Scientist: The target is a fimbrial-type adhesion domain-containing protein from Rhodanobacteraceae.

Target sequence: MTIPAGQLAQWNVDMTSGTNPVEIFKISNIKFVIPTCTAAVDPTVVTLSAVSATVFTGAGKTAGQQPFQVQLNCISGANLSITLSTTSGFGAKTLGVISNTTGTGYATRVGIQILKQDGITPVTFDTAISEGATQNGTMNLPFFAQYYQTSNGTVAVGQVSATATYTLTYN

Starting nanobody: QLQLVESGGGLVQAGGSLRLSCTASGSTVRMGWFRQGPGKEREFVAVIEVSSGSTYYVDSVKGRFTISRDNAKNTLYLQMNSLKSEDTAVYYCAALTTTNGENDVYWGKGTRVTVSS

Folding the sequences together gives this model.
Amino acid sequence: MTIPAGQLAQWNVDMTSGTNPVEIFKISNIKFVIPTCTAAVDPTVVTLSAVSATVFTGAGKTAGQQPFQVQLNCISGANLSITLSTTSGFGAKTLGVISNTTGTGYATRVGIQILKQDGITPVTFDTAISEGATQNGTMNLPFFAQYYQTSNGTVAVGQVSATATYTLTYN
Amino acid sequence: QLQLVESGGGLVQAGGSLRLSCTASGSTVRMGWFRQGPGKEREFVAVIEVSSGSTYYVDSVKGRFTISRDNAKNTLYLQMNSLKSEDTAVYYCAALTTTNGENDVYWGKGTRVTVSS
Repeated sequence: MTIPAGQLAQWNVDMTSGTNPVEIFKISNIKFVIPTCTAAVDPTVVTLSAVSATVFTGAGKTAGQQPFQVQLNCISGANLSITLSTTSGFGAKTLGVISNTTGTGYATRVGIQILKQDGITPVTFDTAISEGATQNGTMNLPFFAQYYQTSNGTVAVGQVSATATYTLTYN
Repeated sequence: QLQLVESGGGLVQAGGSLRLSCTASGSTVRMGWFRQGPGKEREFVAVIEVSSGSTYYVDSVKGRFTISRDNAKNTLYLQMNSLKSEDTAVYYCAALTTTNGENDVYWGKGTRVTVSS
């Protein structure tokens, strides 16, 4: 049984607007289907500080780590999992890297990496992360975001903007 | 180059205790413990923010493990109480540094903990 997909978060990095939440599936006749959590902040906006392009000396370099939270209002009684993905394209799916927007004024060879609460372990997109038992009221799911150099070569300066989505599941 | 040196691993009976140590050769902004059990992926155990002292634990160790840091010695500790056989793993110290905006993660070589029943 699948609880309806929760919803999306839009991240604005370097002050560029993102996208709206993805579709929520309605399931009728599930004895059990009420969302245990709803987004308390929608969209979540994460603004990273500017960094010098000179710190990016090769693929895999990172900079500018910033904490953020997915903020939820929940009802106790379930175990929550969150699955992150992106509509901006995967820079590196198993390393939680989102591709930057392309075009005039946008940086090249740099994307956004999402890390788990430890600030060290990357998320893997499309893979559920256990968040424990739901609580009545506010639940904040902590993450970090940072710049990630996606390929070797010189990083062209510019804006970095990426959008991530999330889906909540319960058991 | 930051160096992390772990110690304190060993063989212990279930229900027993161990304290792991990790000494860092330089400044860090976050330090933590990870572990890798036989045939498993490396998993998060606990983390501490150096400046604030804020801590975070994986649920399976809450109430049994305590992460702490001695600022004068630049040493990270993990006090492990009420050990269970599922705590058997190689425990790795990890540290995050930030220099001129660049983030770097460093890992120790690991120390083995074996919990016998």

Colleague: All structures and outcomes here are computed predictions rather than measurements, so real binding may differ.

Scientist: Numbering sequentially along each chain, what does the binder swap V47I do?

Colleague: V47, at the start of CDR2, rests against target D118. The variant ranks lower than the starting design and has no reliable pose. The larger branched side chain may fit poorly beside the aspartate.

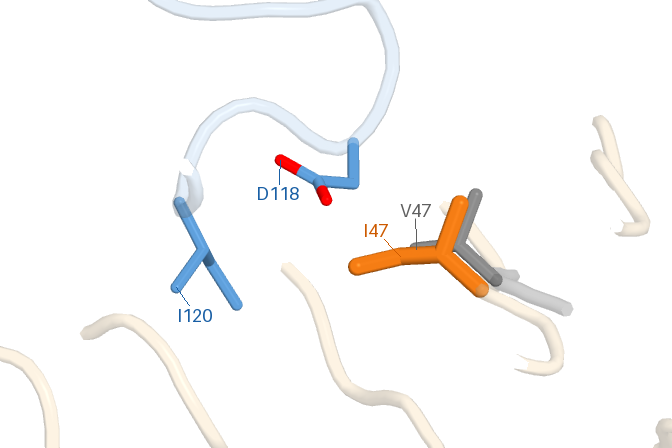
V47I near target D118 and I120, with the old side chain gray, the new one orange and target residues blue. Here and below, any dashes link polar atoms that lie close in one sampled model; the description keeps to bonds found in a majority of the models.

Scientist: What about G101Q/V105I, in CDR3?

Colleague: G101 shares a backbone hydrogen bond with target G64, and V105 touches target I120. Predicted binding is sharply reduced, with no dependable placement. The loop may need glycine's flexibility, or isoleucine may crowd I120, but the effects cannot be separated.

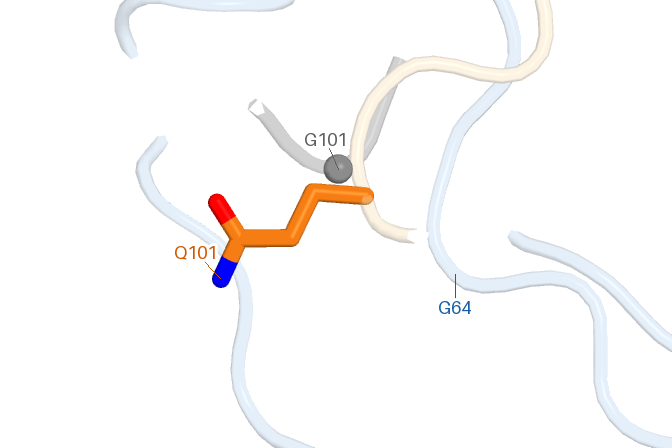
G101Q beside target G64.

Scientist: How does R30L/N103R fare?

Colleague: R30, in CDR1, hydrogen-bonds to target Q65 and lies against F144. N103, in CDR3, pairs its backbone with target T62, touches T62 and A63, and hydrogen-bonds to Q146. This variant ranks far lower, and its pose is uncertain. Leucine cannot supply the bond to Q65, and arginine may be too long for 103.

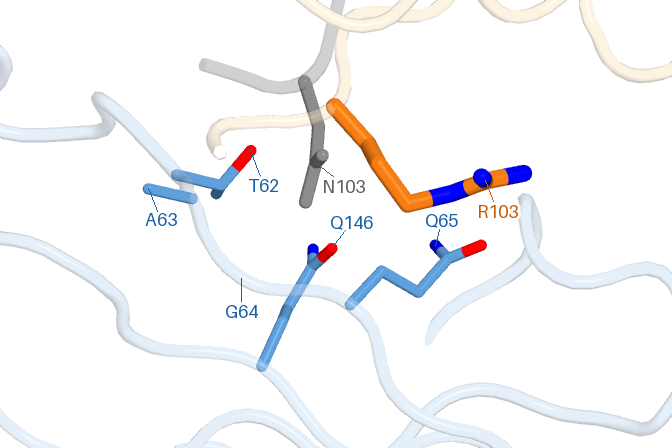
N103R laid onto the earlier pose, near target T62, A63, Q65 and Q146.

Scientist: And V47R/T98D?

Colleague: V47 touches target D118, while T98, in CDR3, has no consistent partner. The pair is predicted to boost binding and becomes the running best. R47 hydrogen-bonds to the backbone of target Q117 and lies against F144. Binder F44, Y56 and E102 gain contacts with target Q117, P142 and V55, respectively, while binder N103 loses its bond to Q146. Arginine's reach and flat, hydrogen-donating tip plausibly suit this polar and aromatic patch. D98 has no steady contact, though it could contribute indirectly.

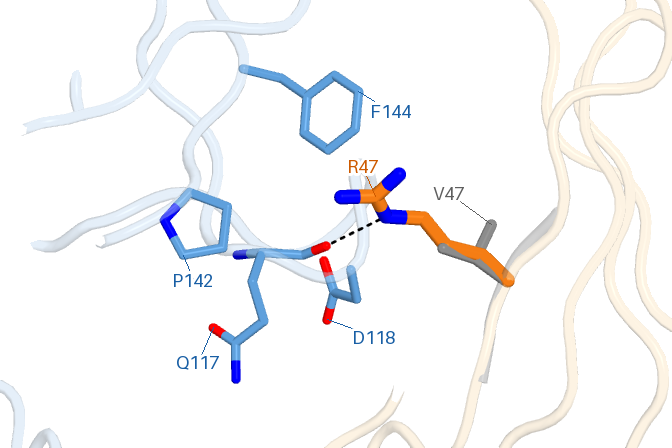
V47R near target Q117, D118, P142 and F144, with the old binder laid onto the new pose.

Scientist: What happens with R30K?

Colleague: R30 still meets target Q65 and F144. Lysine is predicted to be strongly deleterious, leaving no trustworthy pose. Positive charge alone seems insufficient, perhaps because arginine's broad guanidinium group can hydrogen-bond while covering an aromatic ring.

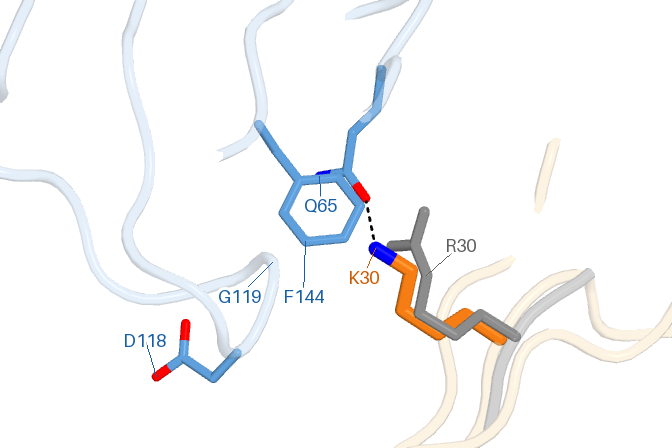
R30K near target Q65, D118 and F144.

Scientist: What does E102I do in CDR3?

Colleague: E102 forms a salt bridge with target K61 and touches V55. Predicted binding is essentially unchanged, so the running best keeps glutamate. Isoleucine retains only the V55 contact. The salt bridge may be worth little, or nonpolar packing may offset its loss.

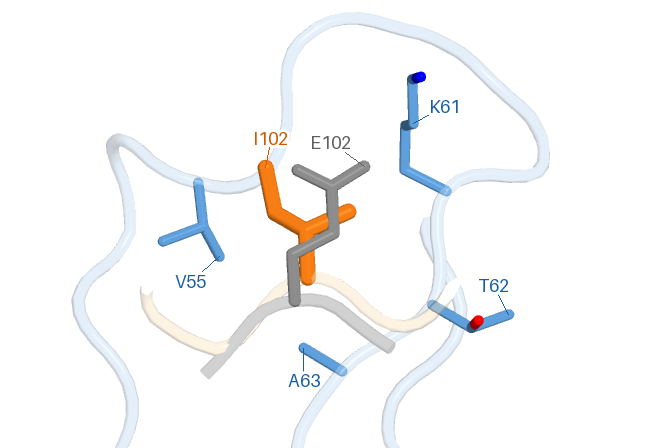
E102I near target V55 and K61.

Scientist: How about T28S/N103I?

Colleague: T28, in CDR1, has no lasting target contact. N103 now pairs with the backbone of target T62, touches A63 and hydrogen-bonds to the backbones of G64 and Q65. The variant ranks higher, and both swaps join the running best. I103 gives up the G64 and Q65 bonds but keeps the backbone pairing, adds a bond from its backbone to T62, and nestles against T62, A63 and Q65. S28 has no steady partner, so closer packing at 103 is the likelier explanation, although neither swap is tested alone.

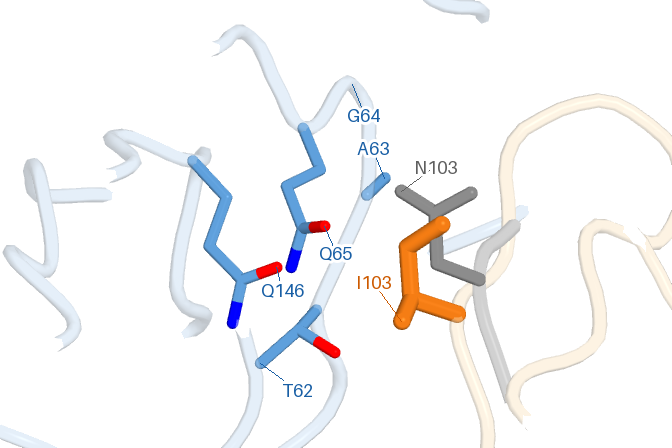
N103I among target T62, A63, G64 and Q65.

Scientist: What follows from R47T?

Colleague: R47 bonds to the backbone of target Q117 and now rests on both D118 and F144. Threonine is predicted to destabilize the complex greatly, and no clear pose emerges. It is probably too short to span those residues.

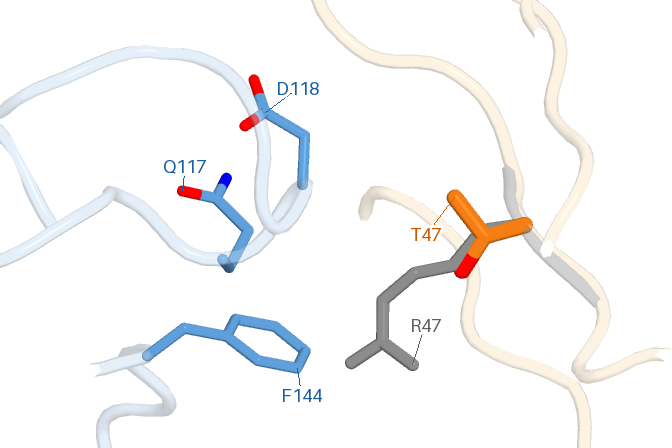
R47T laid onto the earlier pose, near target Q117, D118 and F144.

Scientist: And R30H/Y56T?

Colleague: R30 engages target Q65 and F144, while Y56, at the far side of CDR2, covers target Q117 and P142. Predicted binding drops steeply, with no reliable arrangement to inspect. Histidine lacks arginine's reach and threonine lacks tyrosine's broad ring, so either could be responsible.

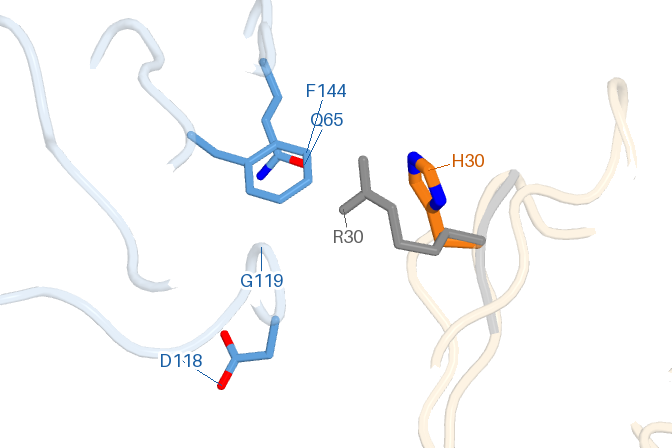
R30H laid onto the earlier pose, near target Q65 and F144.

Scientist: Where does E102Q rank?

Colleague: In the running best, E102's only steady contact is its salt bridge with target K61. This variant ranks higher and becomes the running best. Q102 loses the bridge and settles against target V55. A neutral amide may be cheaper to bury partly than a carboxylate, but isoleucine also touches V55 without a gain, so contacts alone do not explain the result.

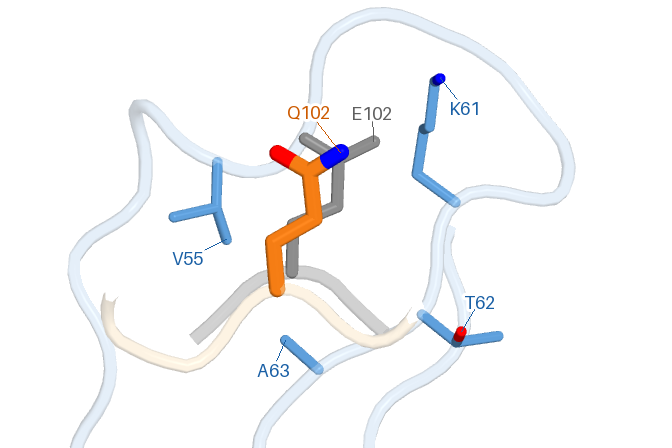
E102Q near target V55 and K61.

Scientist: What about R47Y/I103H?

Colleague: R47 spans target Q117, D118 and F144, and I103 lies along target T62, A63 and Q65. The pair is predicted to diminish binding markedly. Y47 still touches D118 and F144 but loses the Q117 bond. H103 keeps the backbone pairing and the A63 and Q65 packing, and bonds to the G64 and Q65 backbones, yet loses the other T62 contacts. Binder Q102 also leaves target V55. The new hydrogen bonds apparently cannot make up for these losses.

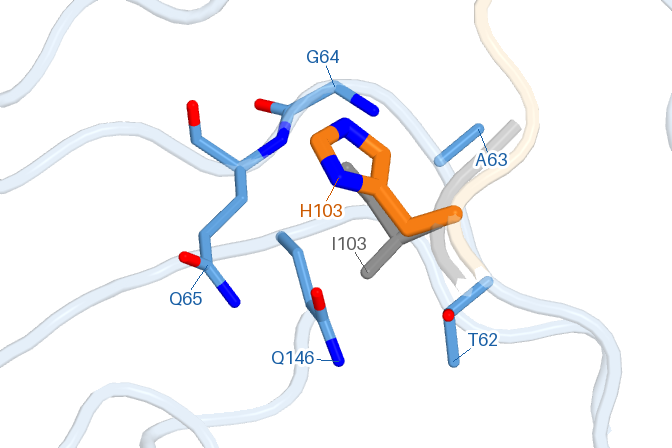
I103H among target T62, A63, G64 and Q65.

Scientist: How does R47K/V105W compare?

Colleague: R47 has those same partners, and V105 sits against target I120. The variant ranks far below the running best and cannot be placed with confidence. Lysine may miss arginine's bonding geometry, or tryptophan may overfill the space beside I120.

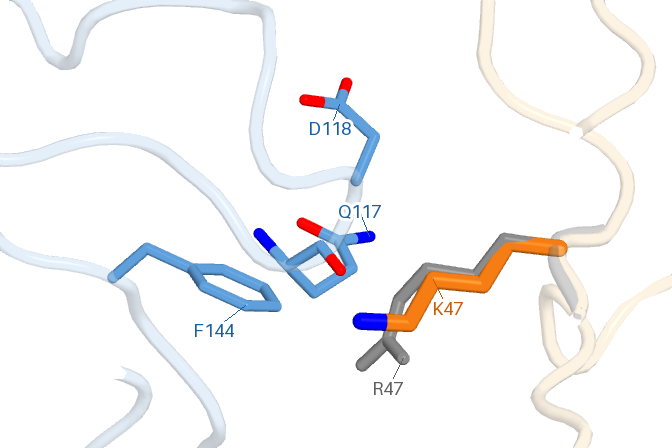
R47K laid onto the earlier pose, near target Q117, D118 and F144.

Scientist: And R47W/G101M?

Colleague: Both old residues bond to the target backbone, R47 at Q117 and G101 at G64. Together the swaps are predicted to be highly deleterious, and the pose is unresolved. A rigid indole may not reproduce arginine's contacts, while methionine could crowd or reshape CDR3.

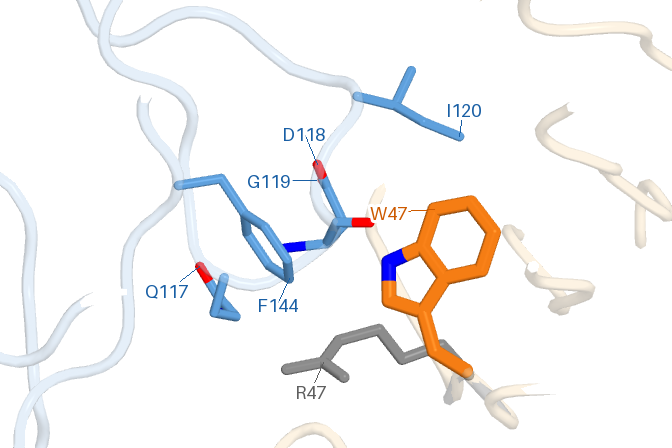
R47W laid onto the earlier pose, near target Q117, D118 and F144.

Scientist: What does R30S/A94Y do?

Colleague: R30 contacts target Q65 and F144, whereas A94, at the base of CDR3, only grazes target I120. Predicted binding is greatly reduced, without a credible pose. Serine probably falls short of arginine's partners, and tyrosine may not fit in alanine's space.

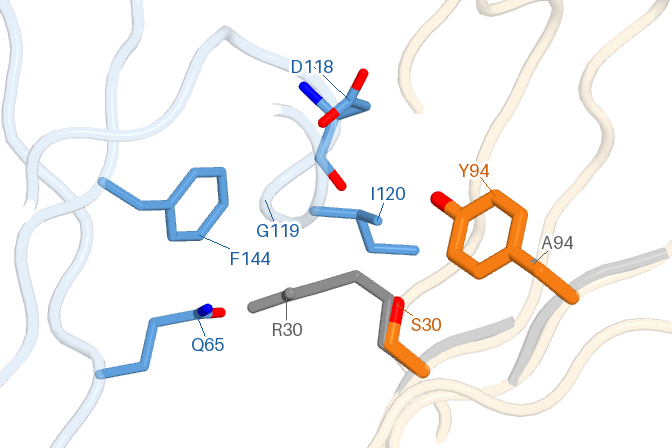
R30S/A94Y laid onto the earlier pose, near target Q65, I120 and F144.

Scientist: How about Y56S/N100Y?

Colleague: Y56 lies over target Q117 and P142, and N100, in CDR3, just brushes target V55. This variant ranks much lower, with no settled geometry. Both variants that remove the ring at 56 fare badly, suggesting that its packing matters, though each carries another swap.

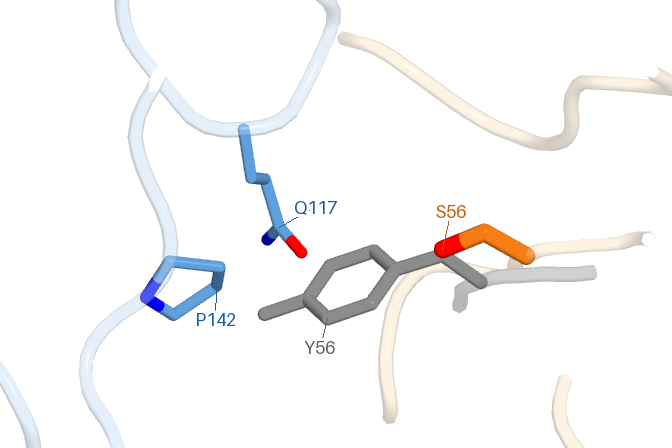
Y56S beside target Q117 and P142.

Scientist: What happens with G101F?

Colleague: G101 makes its backbone hydrogen bond with target G64. Phenylalanine is predicted to destabilize the complex severely, leaving no convincing pose. This swap isolates the position and agrees with the variants containing glutamine or methionine there. Glycine probably permits a close approach or a backbone shape that these larger residues hinder.

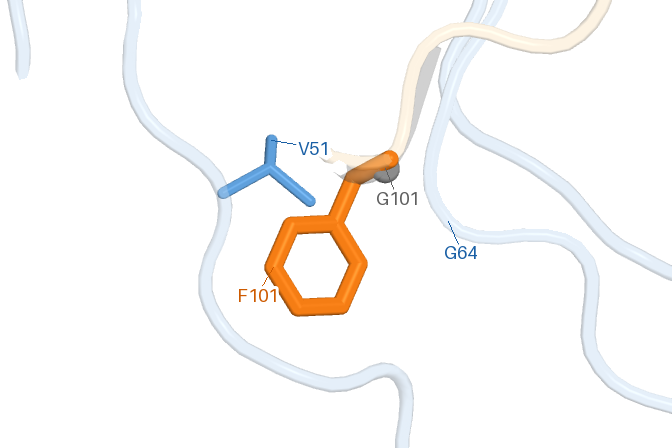
G101F near target V51 and G64.

Scientist: Which design is best overall?

Colleague: The one carrying T28S/V47R/T98D/E102Q/N103I. It ranks far above the start, with moderate confidence in its predicted interface.

Its sequence: QLQLVESGGGLVQAGGSLRLSCTASGSSVRMGWFRQGPGKEREFVARIEVSSGSTYYVDSVKGRFTISRDNAKNTLYLQMNSLKSEDTAVYYCAALTDTNGQIDVYWGKGTRVTVSS

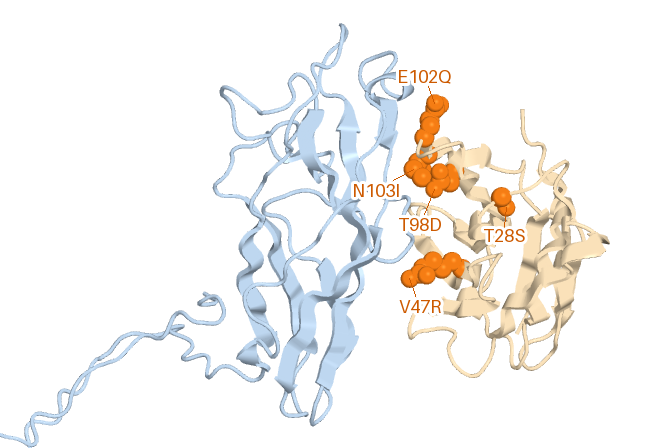
The whole final complex, with the target pale blue, the binder pale orange and side chains that differ from the start as orange spheres.

Scientist: What does this target want from a binder?

Colleague: The predictions favor arginines at binder positions 30 and 47, both lying against target F144 while hydrogen-bonding to Q65 and the Q117 backbone, respectively. They also favor a CDR3 that pairs with the target backbone at T62 and G64, with glycine at 101, glutamine at 102 beside target V55, and probably isoleucine at 103.

Aromatic and nonpolar side chains complete the modelled interface. Binder Y56 covers target Q117 and P142, and binder V105 meets target I120. Binder F34, F44 and W107 also line the target loop from Q117 to I120, though no variant tests them.

The predictions argue against replacing either arginine, even with lysine at 30, and against large side chains at 101. Shrinking 56 or enlarging 105 also looks unfavorable, on evidence from paired swaps only. The salt bridge to target K61 appears dispensable.